User: I'm looking at a target surface that poses a mixed chemical problem: greasy and aromatic side chains lie beside positively charged ones, and loops expose bare backbone. How does a small helical binder satisfy all of that at once? The target is an ABC transporter related protein from Bacillota, and the binder is a 78-residue minibinder.
Target sequence: MPAAIAIRGLTKYYGRARGVEDLDLEVEEGEIFGFIGPNGAGKTTTIRTLLGLVRPTSGSVQVFGRPVPPGGGPRLAEVGYLPSEVAYYPDMTGQELLAYAAGFYPRVDRRWVARLVERLQLDPSRPVRTYSLGNRKKLGIVQALLHQPRLLILDEPSSGLDPLIRAELFEILREVNAAGTTIFFSTHVLEEVDRLCHRVAMIRDGRLLQVAPVDDLPGRHMKIVTLRLAGGAPLPGDLLVRWGDPRPEPVPGKPGTYRLLVRAPVQELVAALAPLALEDLTIAEPGLEDVFLTMYRVGDGAPDSGSGTQGGGDDAAGPGDGPQGSGPGTPGGGAGGRGGPAGTASGGRVIRTGRPDGGAGR
Starting binder sequence: MLEKLKNLLKEFFEKNEEKLEDPEFRREFAREFLKLKEEFKKKLEKSENPEELREELFEIMSDFYIAVVAFQMIPPSR

Modelled complex:
Amino acid sequence: MPAAIAIRGLTKYYGRARGVEDLDLEVEEGEIFGFIGPNGAGKTTTIRTLLGLVRPTSGSVQVFGRPVPPGGGPRLAEVGYLPSEVAYYPDMTGQELLAYAAGFYPRVDRRWVARLVERLQLDPSRPVRTYSLGNRKKLGIVQALLHQPRLLILDEPSSGLDPLIRAELFEILREVNAAGTTIFFSTHVLEEVDRLCHRVAMIRDGRLLQVAPVDDLPGRHMKIVTLRLAGGAPLPGDLLVRWGDPRPEPVPGKPGTYRLLVRAPVQELVAALAPLALEDLTIAEPGLEDVFLTMYRVGDGAPDSGSGTQGGGDDAAGPGDGPQGSGPGTPGGGAGGRGGPAGTASGGRVIRTGRPDGGAGR
Amino acid sequence: MLEKLKNLLKEFFEKNEEKLEDPEFRREFAREFLKLKEEFKKKLEKSENPEELREELFEIMSDFYIAVVAFQMIPPSR
């Protein structure tokens, strides 16, 4: 049985700018597959190649067992696609745009479309120019699903959505997957992968680092412990022996505050902390950058602080890969050519949401 | 009109995929595609068998689907 997606040795350069290198990946039909990495990791280049918008430098891609020609061909009528950034004709109403999109397919179930619009709380009667970023994303989600695709490719689909709508989106995705739809879900948020995906590929700097079941991700066995000691006291040496690799980071501007990456049962952690004169304590799930740092400790000394922003970039829809040489020296959009490749690290992002797990939306 | 769209896609995919990022190329493609769609809309309104014509249209349009999705993100020029 052919894979829904098969990628073999995929390499893409834009001149000398790297998109992806030697990517091998398979997605089975019926999976929810996560493709996680920082902005600029090669996610958009990979998606565009799967859609026939970009020609590989070398290697090949297949969708449902067939090569993807330039322009995608008829096989891609079975594919739904949501780019990370969506822009529409501003004077069309949402309803007019959905009717326009429906015109590309021989059959569209109007009741299905109406249900999507209702569940996502989209008002399709308004001109798109009046939509917030979140409402533009909702419209894009409906556009991607309206023909009930066999494969759904989503680039950062939850960015810009409020928490209630995000939960509803994940429920819709679980429902269409349960009905047989394969989902390729691109994100830079580790918690979304944990909630929704069966397997995940981790990509950075154009290279595949790991493919694993979600339950086997390295970050699931670790905690980020941030603590502050009374009087600005230094971290005790016995904690450094236990949990000093990677080296604990002092928090800038907060004397006596340290950030540790801990792999231990909570009871063992509490016992080790109990004799300390703590002023504050936070125990959180690791972020994507924390997980990547543990993977890079295999003797490769090139840590990258690359994720300064999340979700906001025009990573996929308009320009090429936002941070990969498609922009003239300005990887992000936002403020006057900012969003640079030298952006600050994710900086203390705590993956703590009101979402309990992938089952929260049913 | 269909031939012009095919030539635009051929130019894009065979010669210079960087045209996906070229705003003038995107506007030209969008302009030509909208002309084609309007022509077929008029044919559908006058057709004695609109369902059969609609299926023929969709078969033709599927070759352009991804280009249209990629280009719908650019507003038309004034």

Reply: By matching each patch with its own chemistry. On the target, Leu51, Leu97, Tyr100 and Phe104 offer apolar and aromatic surface, Lys12 and Arg48 carry positive charge, and the Gly71–Gly73 loop exposes backbone. In the starting model, the binder's fourth helix covers much of the greasy part, with Phe58, Met61 and Tyr65 all against the target's Phe104. The binder's Glu17 and Glu21, on helix 2, form salt bridges with the target's Lys12 and Arg48. Both the structures and the effects discussed here are computed, not measured, so whether any of these designs really binds is unknown.

User: Let's take the starting design as the template. Might the Y65F mutant, changed on helix 4, be expected to bind the target more poorly?

Reply: Yes, poorer binding is predicted, so the template stays as it is. The binder's Tyr65 packs against the target's Phe104 and Tyr105. Phenylalanine keeps the ring and loses only the hydroxyl, but the mutant's placement is too uncertain to read its new contacts. The old ones show no hydrogen bond from that hydroxyl, so they don't explain the drop.

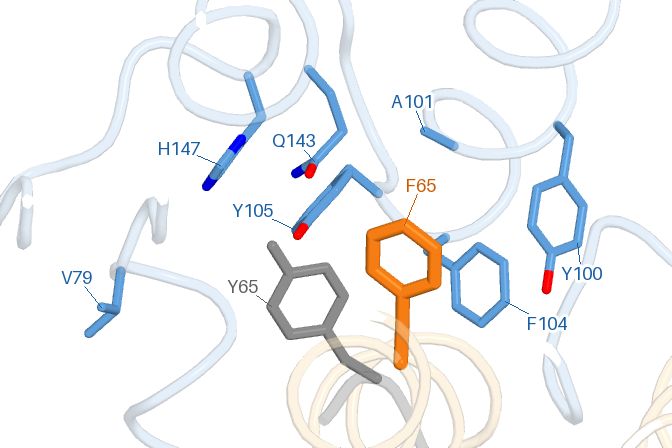
Close-up of Y65F, with the old side chain in gray, the new one in orange and target residues including Phe104, Tyr105 and Gln143 in blue. The close-ups each come from a single predicted structure, whose polar contacts are dashed; only those that persist from model to model count as bonds in the text.

User: Near the end of the chain, in the loop after helix 4, would I74F leave the binder binding the target any differently from the template?

Reply: Yes, more strongly, according to the predictions, and I74F joins the template. The binder's Ile74 only grazes the target's Tyr89, whereas Phe74 reaches Tyr88, Tyr89, Leu97 and Tyr100. A likely reason is that a large aromatic side chain suits this aromatic, greasy pocket better. The whole pose also shifts: the binder's Pro75 now meets the target's Tyr100, while the binder's Ile66 trades Leu76 for Tyr81.

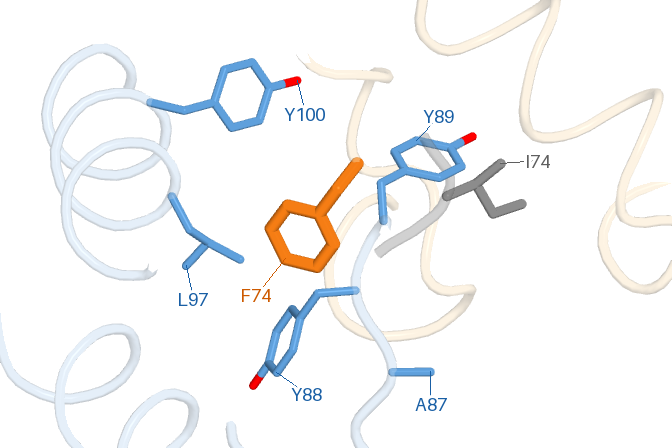
Close-up of I74F, with the old binder laid onto the new pose and target residues Tyr88, Tyr89, Leu97 and Tyr100 shown.

User: Now three substitutions together: R27P on helix 3, plus F58R and S62N on helix 4. Does this combination do anything to binding at all?

Reply: Yes, it is predicted to weaken it severely, and the template is unchanged. The binder's Arg27 hardly contacts the target, but Phe58 packs on Phe104, Tyr105 and Pro106. Ser62 touches Ala77 and Tyr105, and its side chain hydrogen-bonds to the backbone of Ala77. The mutant has no reliable modelled placement, so its replacement contacts are unknown. Putting a charged arginine where an aromatic ring sat may well hurt, but this mutant can't separate the three effects.

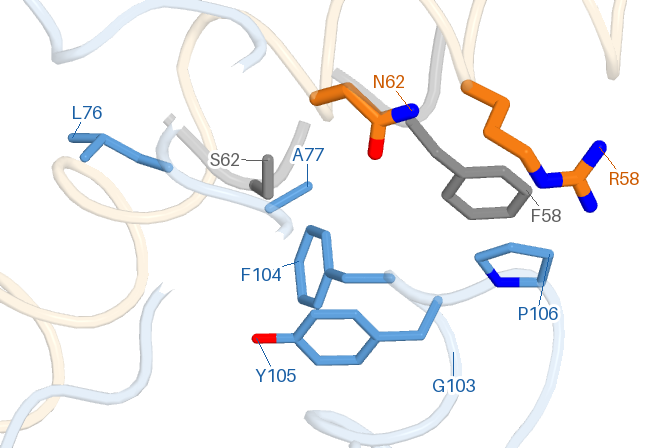
Close-up of S62N and F58R, with target residues Ala77, Phe104, Tyr105 and Pro106 shown.

User: What does S62A, on its own, do to the strength of the complex?

Reply: It strengthens it, by prediction, and becomes part of the template. That comes despite a visible loss: the hydrogen bond to the backbone of the target's Ala77 disappears, as does the contact with Tyr105. The binder's Ala62 still packs on Ala77. One inference is that a small apolar side chain suits this spot better than a polar one, and that the lost hydrogen bond was worth little.

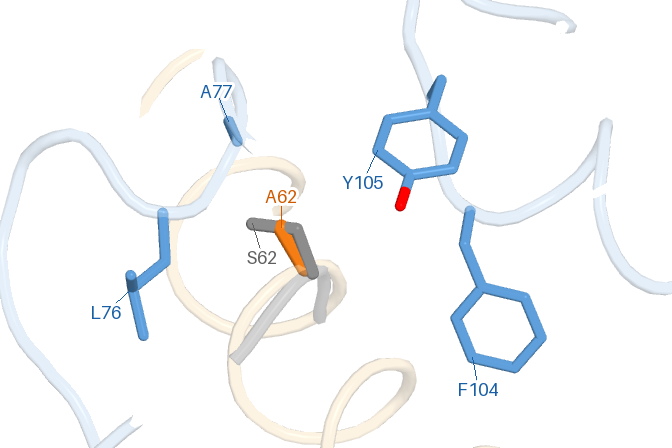
Close-up of S62A, with target residues Leu76, Ala77, Phe104 and Tyr105 shown.

User: Next, L20I on helix 2 with D63E and F71M on helix 4. Should I expect this trio to boost binding?

Reply: No, expect a decline; the template carries on without them. Residue 20 of the binder only skims the target's Leu53 before and after, and residue 71 packs on Leu53 either way. The visible change is at 63: Asp63 rests on the target's Gly72, while the longer Glu63 touches Gly73 and Leu76 and hydrogen-bonds to the backbone of Gly73. That looks like a gain, so the contacts don't account for the poorer prediction, nor do they show which substitution is responsible.

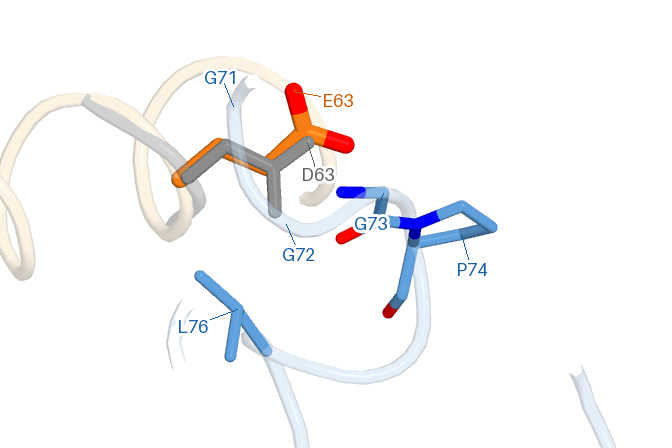
Close-up of D63E, with target residues Gly71, Gly72, Gly73, Pro74 and Leu76 shown.

User: Let me return to Y65F, this time on the current template. Does the mutant retain less affinity for the target than the template?

Reply: No, it is predicted to retain about the same, so the template keeps its tyrosine. Here the binder's Tyr65 packs on the target's Ala101, Phe104, Tyr105 and Gln143, and also hydrogen-bonds to Gln143. Phe65 keeps all the packing and gives up the hydrogen bond. The aromatic ring therefore probably matters more than the hydroxyl in this context, although the same substitution looked harmful in the starting design.

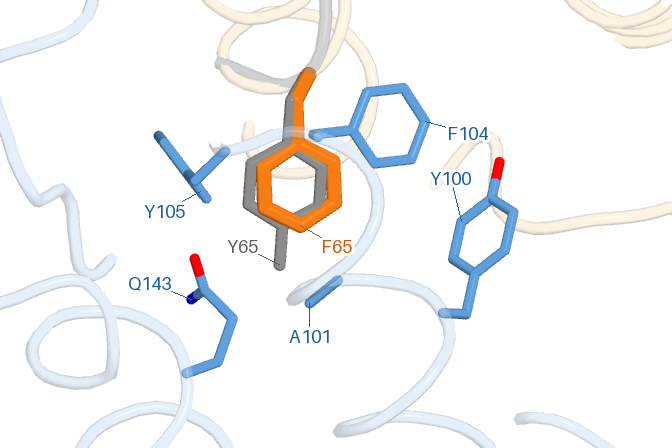
Close-up of Y65F on the later template, with target residues Tyr100, Ala101, Phe104, Tyr105 and Gln143 shown.

User: Might the M61L, P76V double mutant, changed on helix 4 and in the tail loop, be expected to bind the target more poorly?

Reply: No, it should bind better, and both substitutions enter the template. The binder's residue 61 packs on the target's Phe104 as methionine or as leucine. Pro76 merely brushes Tyr89, and Val76 has no lasting contact at all. The gains appear elsewhere on the binder: Asp63 now hydrogen-bonds to the backbone of the target's Gly73, Glu14 meets Pro70 and Phe71 meets Arg48. Leucine may simply fit better against Phe104, but the pair was tested together, so neither can claim the improvement.

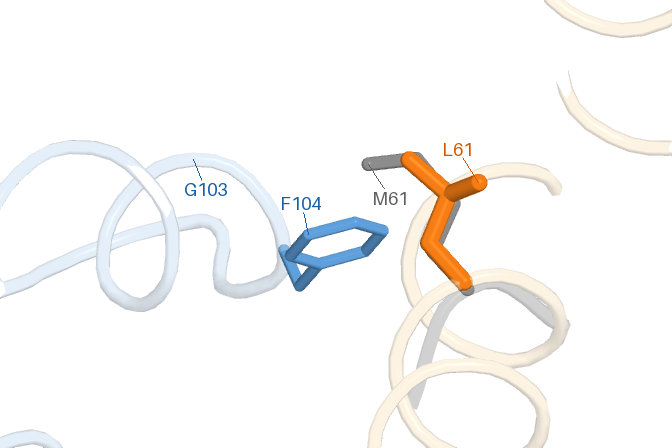
Close-up of M61L, with target residues Gly103 and Phe104 shown.

User: Would F58R alone leave the binder binding the target any differently from the template?

Reply: Yes, far more weakly in the predictions, so Phe58 stays. The binder's phenylalanine packs on the target's Phe104, Tyr105 and Pro106. Arg58 keeps Pro106 and picks up Ala77, but loses both aromatic partners. The likely reason is that a charged side chain is a poor substitute for a ring on this aromatic patch. With no other substitution present, the large drop belongs to F58R itself.

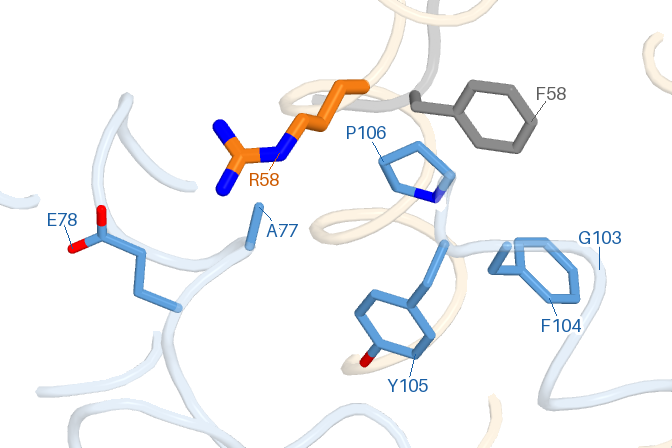
Close-up of F58R, with target residues Ala77, Phe104, Tyr105 and Pro106 shown.

User: What about a gentler change there, F58Y, paired with Q72G in the loop after helix 4? Does the pair do anything to binding at all?

Reply: Not really; it's predicted to be neutral, and the template stands. Tyr58 keeps every contact the binder's Phe58 had, with the target's Phe104, Tyr105 and Pro106, which fits the idea that this patch wants an aromatic ring. Gln72 had packed on Ala87 and hydrogen-bonded to the backbone of Ala87 and Tyr88; Gly72 has no steady contact. Losing all that costs surprisingly little overall.

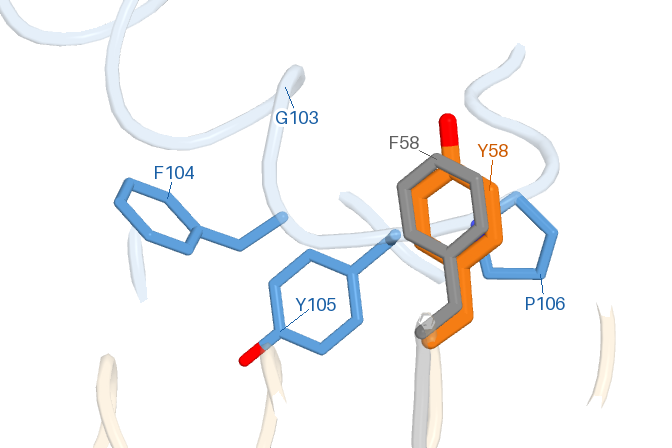
Close-up of F58Y, with target residues Gly103, Phe104, Tyr105 and Pro106 shown.

User: And an aliphatic side chain at 58? What does F58I, combined with L20V on helix 2 and R54L on helix 4, do to the strength of the complex?

Reply: It weakens it drastically, by prediction, and none of the three is kept. The binder's Leu20 and Arg54 hardly touch the target, at Leu53 and Pro106 respectively, whereas Phe58 is well packed. That makes the loss of the aromatic ring a reasonable suspect, but no more than that: the mutant's pose is too uncertain to show new contacts, and the substitutions came together.

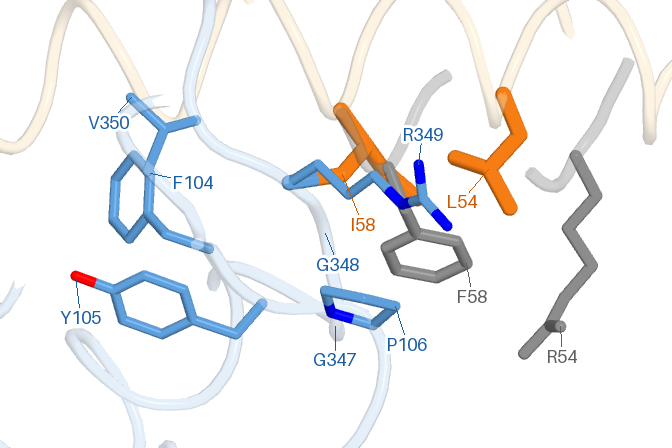
Close-up of F58I and R54L, with target residues including Phe104, Tyr105 and Pro106 shown.

User: Should I expect Q72G by itself to boost binding?

Reply: No, expect no real change; the template keeps Gln72. Glycine has no side chain to replace the binder's hydrogen bonds to the backbone of the target's Ala87 and Tyr88, and it only grazes Ala87 and Tyr89. Since the predicted strength holds anyway, those hydrogen bonds probably contribute little.

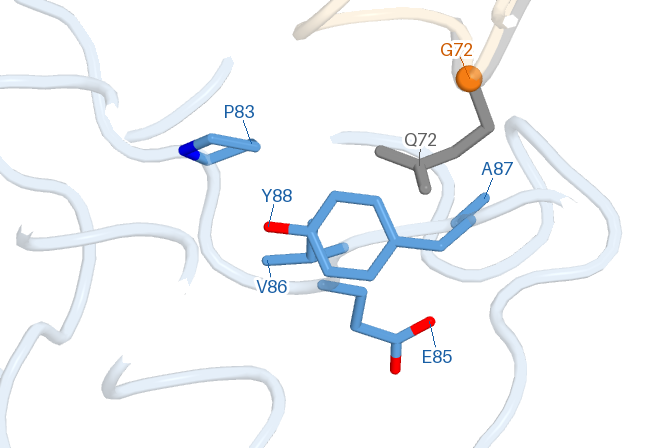
Close-up of Q72G, with target residues Pro83, Glu85, Val86, Ala87 and Tyr88 shown.

User: Back on helix 4, does the Y65V, I66W mutant retain less affinity for the target than the template?

Reply: Yes, it is predicted to retain far less, and the template is untouched. The binder's Tyr65 packs on the target's Ala101, Phe104, Tyr105 and Gln143, with a hydrogen bond to Gln143, while Ile66 sits on Leu51 and Leu53. The substitutions remove one ring and add a much bulkier one next door, so size may be the trouble at either position. The mutant has no dependable placement to settle which.

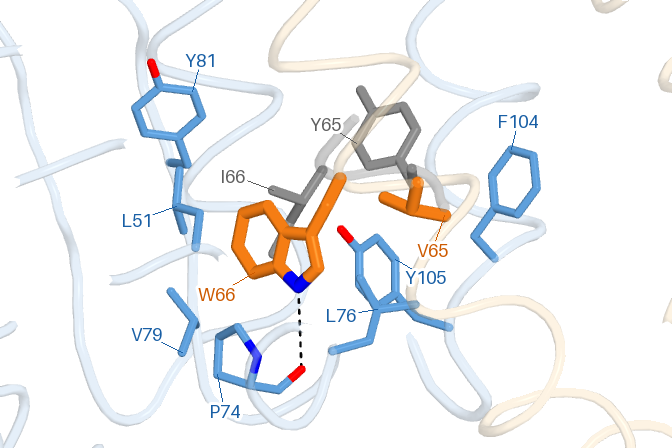
Close-up of I66W and Y65V, with target residues including Leu51, Tyr81, Phe104 and Tyr105 shown.

User: Further along the same helix, might the A70K mutant be expected to bind the target more poorly?

Reply: Yes, much poorer binding is expected, so Ala70 remains. This small binder residue packs on the target's Tyr81. Lysine is long and charged, and probably doesn't suit a place filled by a small apolar side chain. Its own contacts can't be read from the uncertain model, but as a lone substitution it clearly accounts for the predicted loss.

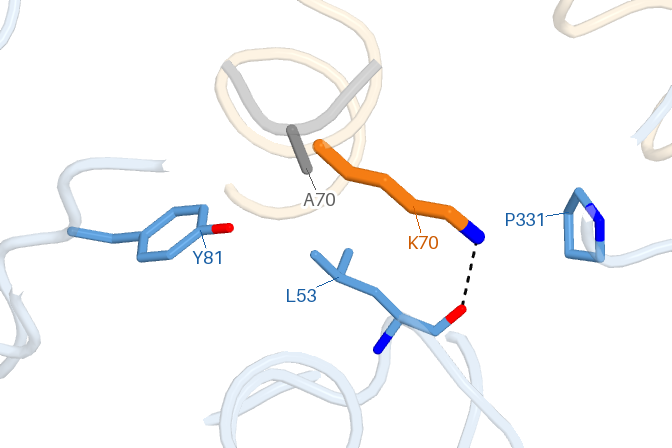
Close-up of A70K, with target residues Leu53, Tyr81 and Pro331 shown.

User: L61I only rearranges a side chain's carbons. Would it leave the binder binding the target any differently from the template?

Reply: Yes, much more weakly in the predictions, and the template keeps Leu61. Leucine and isoleucine both pack on the target's Phe104, so the listed contact doesn't explain the size of the fall. The binder's Gln72 also loses its hydrogen bond to the backbone of Ala87, but Q72G showed that this residue's contacts are dispensable. The branching of the side chain may matter here, though that is only an inference.

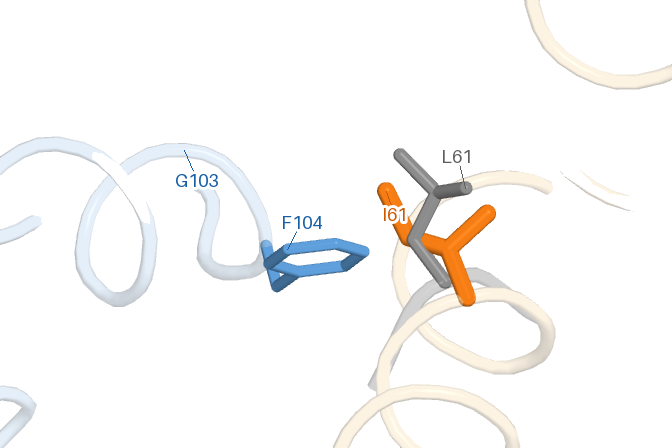
Close-up of L61I, with target residues Gly103 and Phe104 shown.

User: Now E14S on helix 1, L44I on helix 3 and Q72G in the loop, all at once. Does this mutant do anything to binding at all?

Reply: Yes, it is predicted to strengthen it, and all three become part of the template. The binder's Glu14 packed on the target's Pro70; Ser14 instead makes a hydrogen bond to Arg55 through its own backbone. Residue 44 has no steady contact before or after. Nearby, the binder's Phe13 moves from Pro70 to Gly52 and Pro74. Q72G was neutral alone, so the gain more likely involves E14S, L44I or the combination, but the contacts can't divide it.

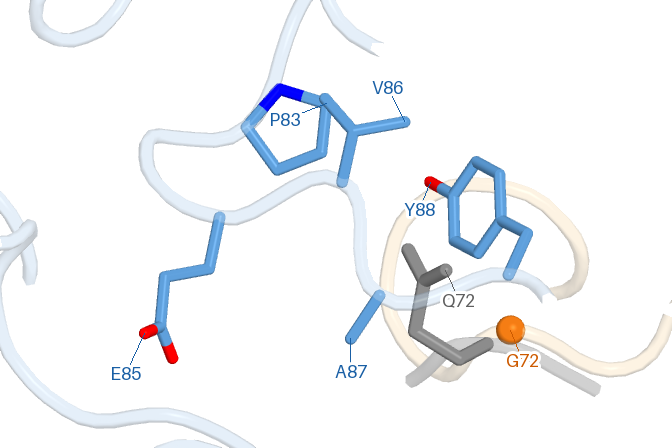
Close-up of Q72G in the triple mutant, with target residues Pro83, Glu85, Val86, Ala87 and Tyr88 shown.

User: What does E21K on helix 2, together with Y65E on helix 4, do to the strength of the complex?

Reply: It weakens it sharply, by prediction, and the template stays put. The binder's Glu21 forms a salt bridge with the target's Arg48; Lys21 has the same charge as that arginine, and the contact vanishes. Glu65 still packs on Phe104 and Tyr105 and hydrogen-bonds to Tyr105 and Gln143, but drops Ala101. The reversed charge at 21 is a plausible cause, yet the loss of the ring at 65 could be another.

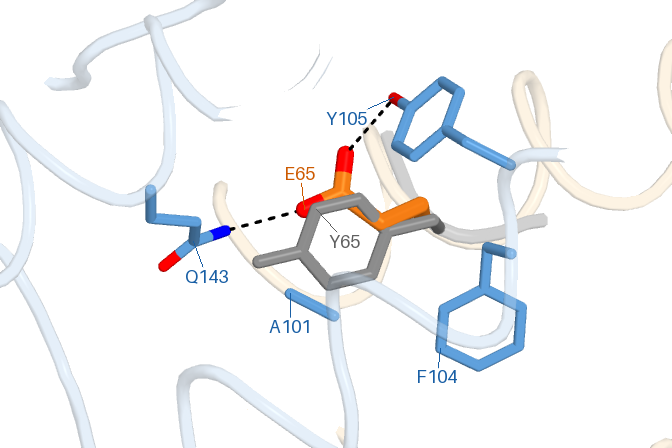
Close-up of Y65E, with target residues Ala101, Phe104, Tyr105 and Gln143 shown.

User: Should I expect F13Y on helix 1, with E59Q and L61E on helix 4, to boost binding?

Reply: No, expect a large decline; the template again goes unchanged. The binder's Tyr13 keeps the target's Leu53 but swaps Gly52 and Pro74 for Gly71. Residue 59 was marginal at best. Glu61 still touches Phe104, though a charged group probably suits that aromatic neighbor badly. The pose shifts as well, and the binder's Phe58 loses Tyr105 and Pro106. The three effects can't be told apart.

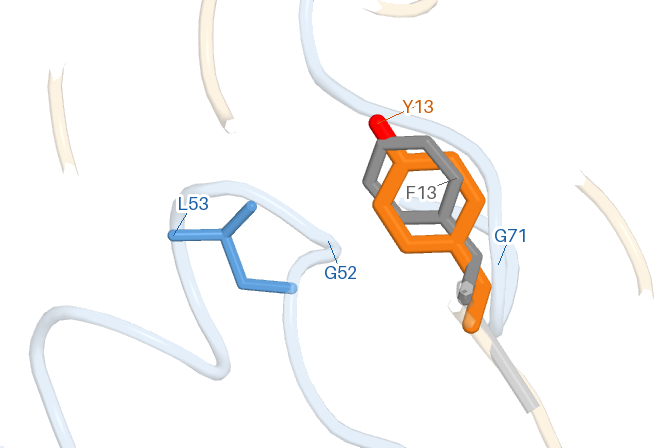
Close-up of F13Y, with the old binder laid onto the new pose and target residues Gly52, Leu53 and Gly71 shown.

User: So which design comes out on top overall?

Reply: The template as it stood after E14S, L44I and Q72G. It also carries I74F, S62A, M61L and P76V, and it is predicted to bind far better than the starting design.
Final binder sequence: MLEKLKNLLKEFFSKNEEKLEDPEFRREFAREFLKLKEEFKKKIEKSENPEELREELFEILADFYIAVVAFGMFPVSR

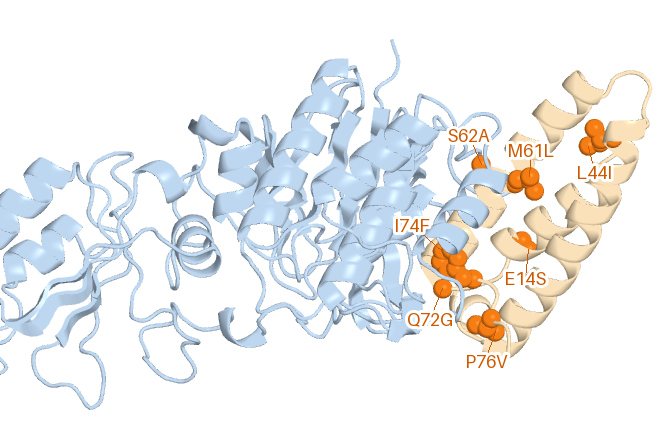
The whole final complex, with the target in pale blue, the binder in pale orange and the side chains that differ from the start as orange spheres.

User: What, then, does this target want from a binder?

Reply: The predictions favor a greasy, partly aromatic helix 4 set against the target's Phe104. Position 58 wants an aromatic ring: phenylalanine serves well, tyrosine seems tolerated, and arginine is strongly disfavored. Position 61 wants leucine; isoleucine is much worse, and glutamate appeared only in a failing combination. Position 65 favors an aromatic side chain, with tyrosine the safer choice because phenylalanine was neutral in one context and worse in another.

Small side chains suit positions 62 and 70, where alanine meets the target's Ala77 and Tyr81; avoid lysine at 70. At 74, a large aromatic side chain fills the pocket around Tyr88, Leu97 and Tyr100 better than isoleucine. Position 72 is forgiving, as glycine does about as well as glutamine.

For the charged patch, keep acids at 17 and 21 facing the target's Lys12 and Arg48. That advice rests mainly on the modelled salt bridges: 17 was never varied, and 21 was reversed only alongside another change. Above all, avoid putting charge into the greasy center, and don't count hydrogen bonds as gains by themselves, since the predictions often barely miss them.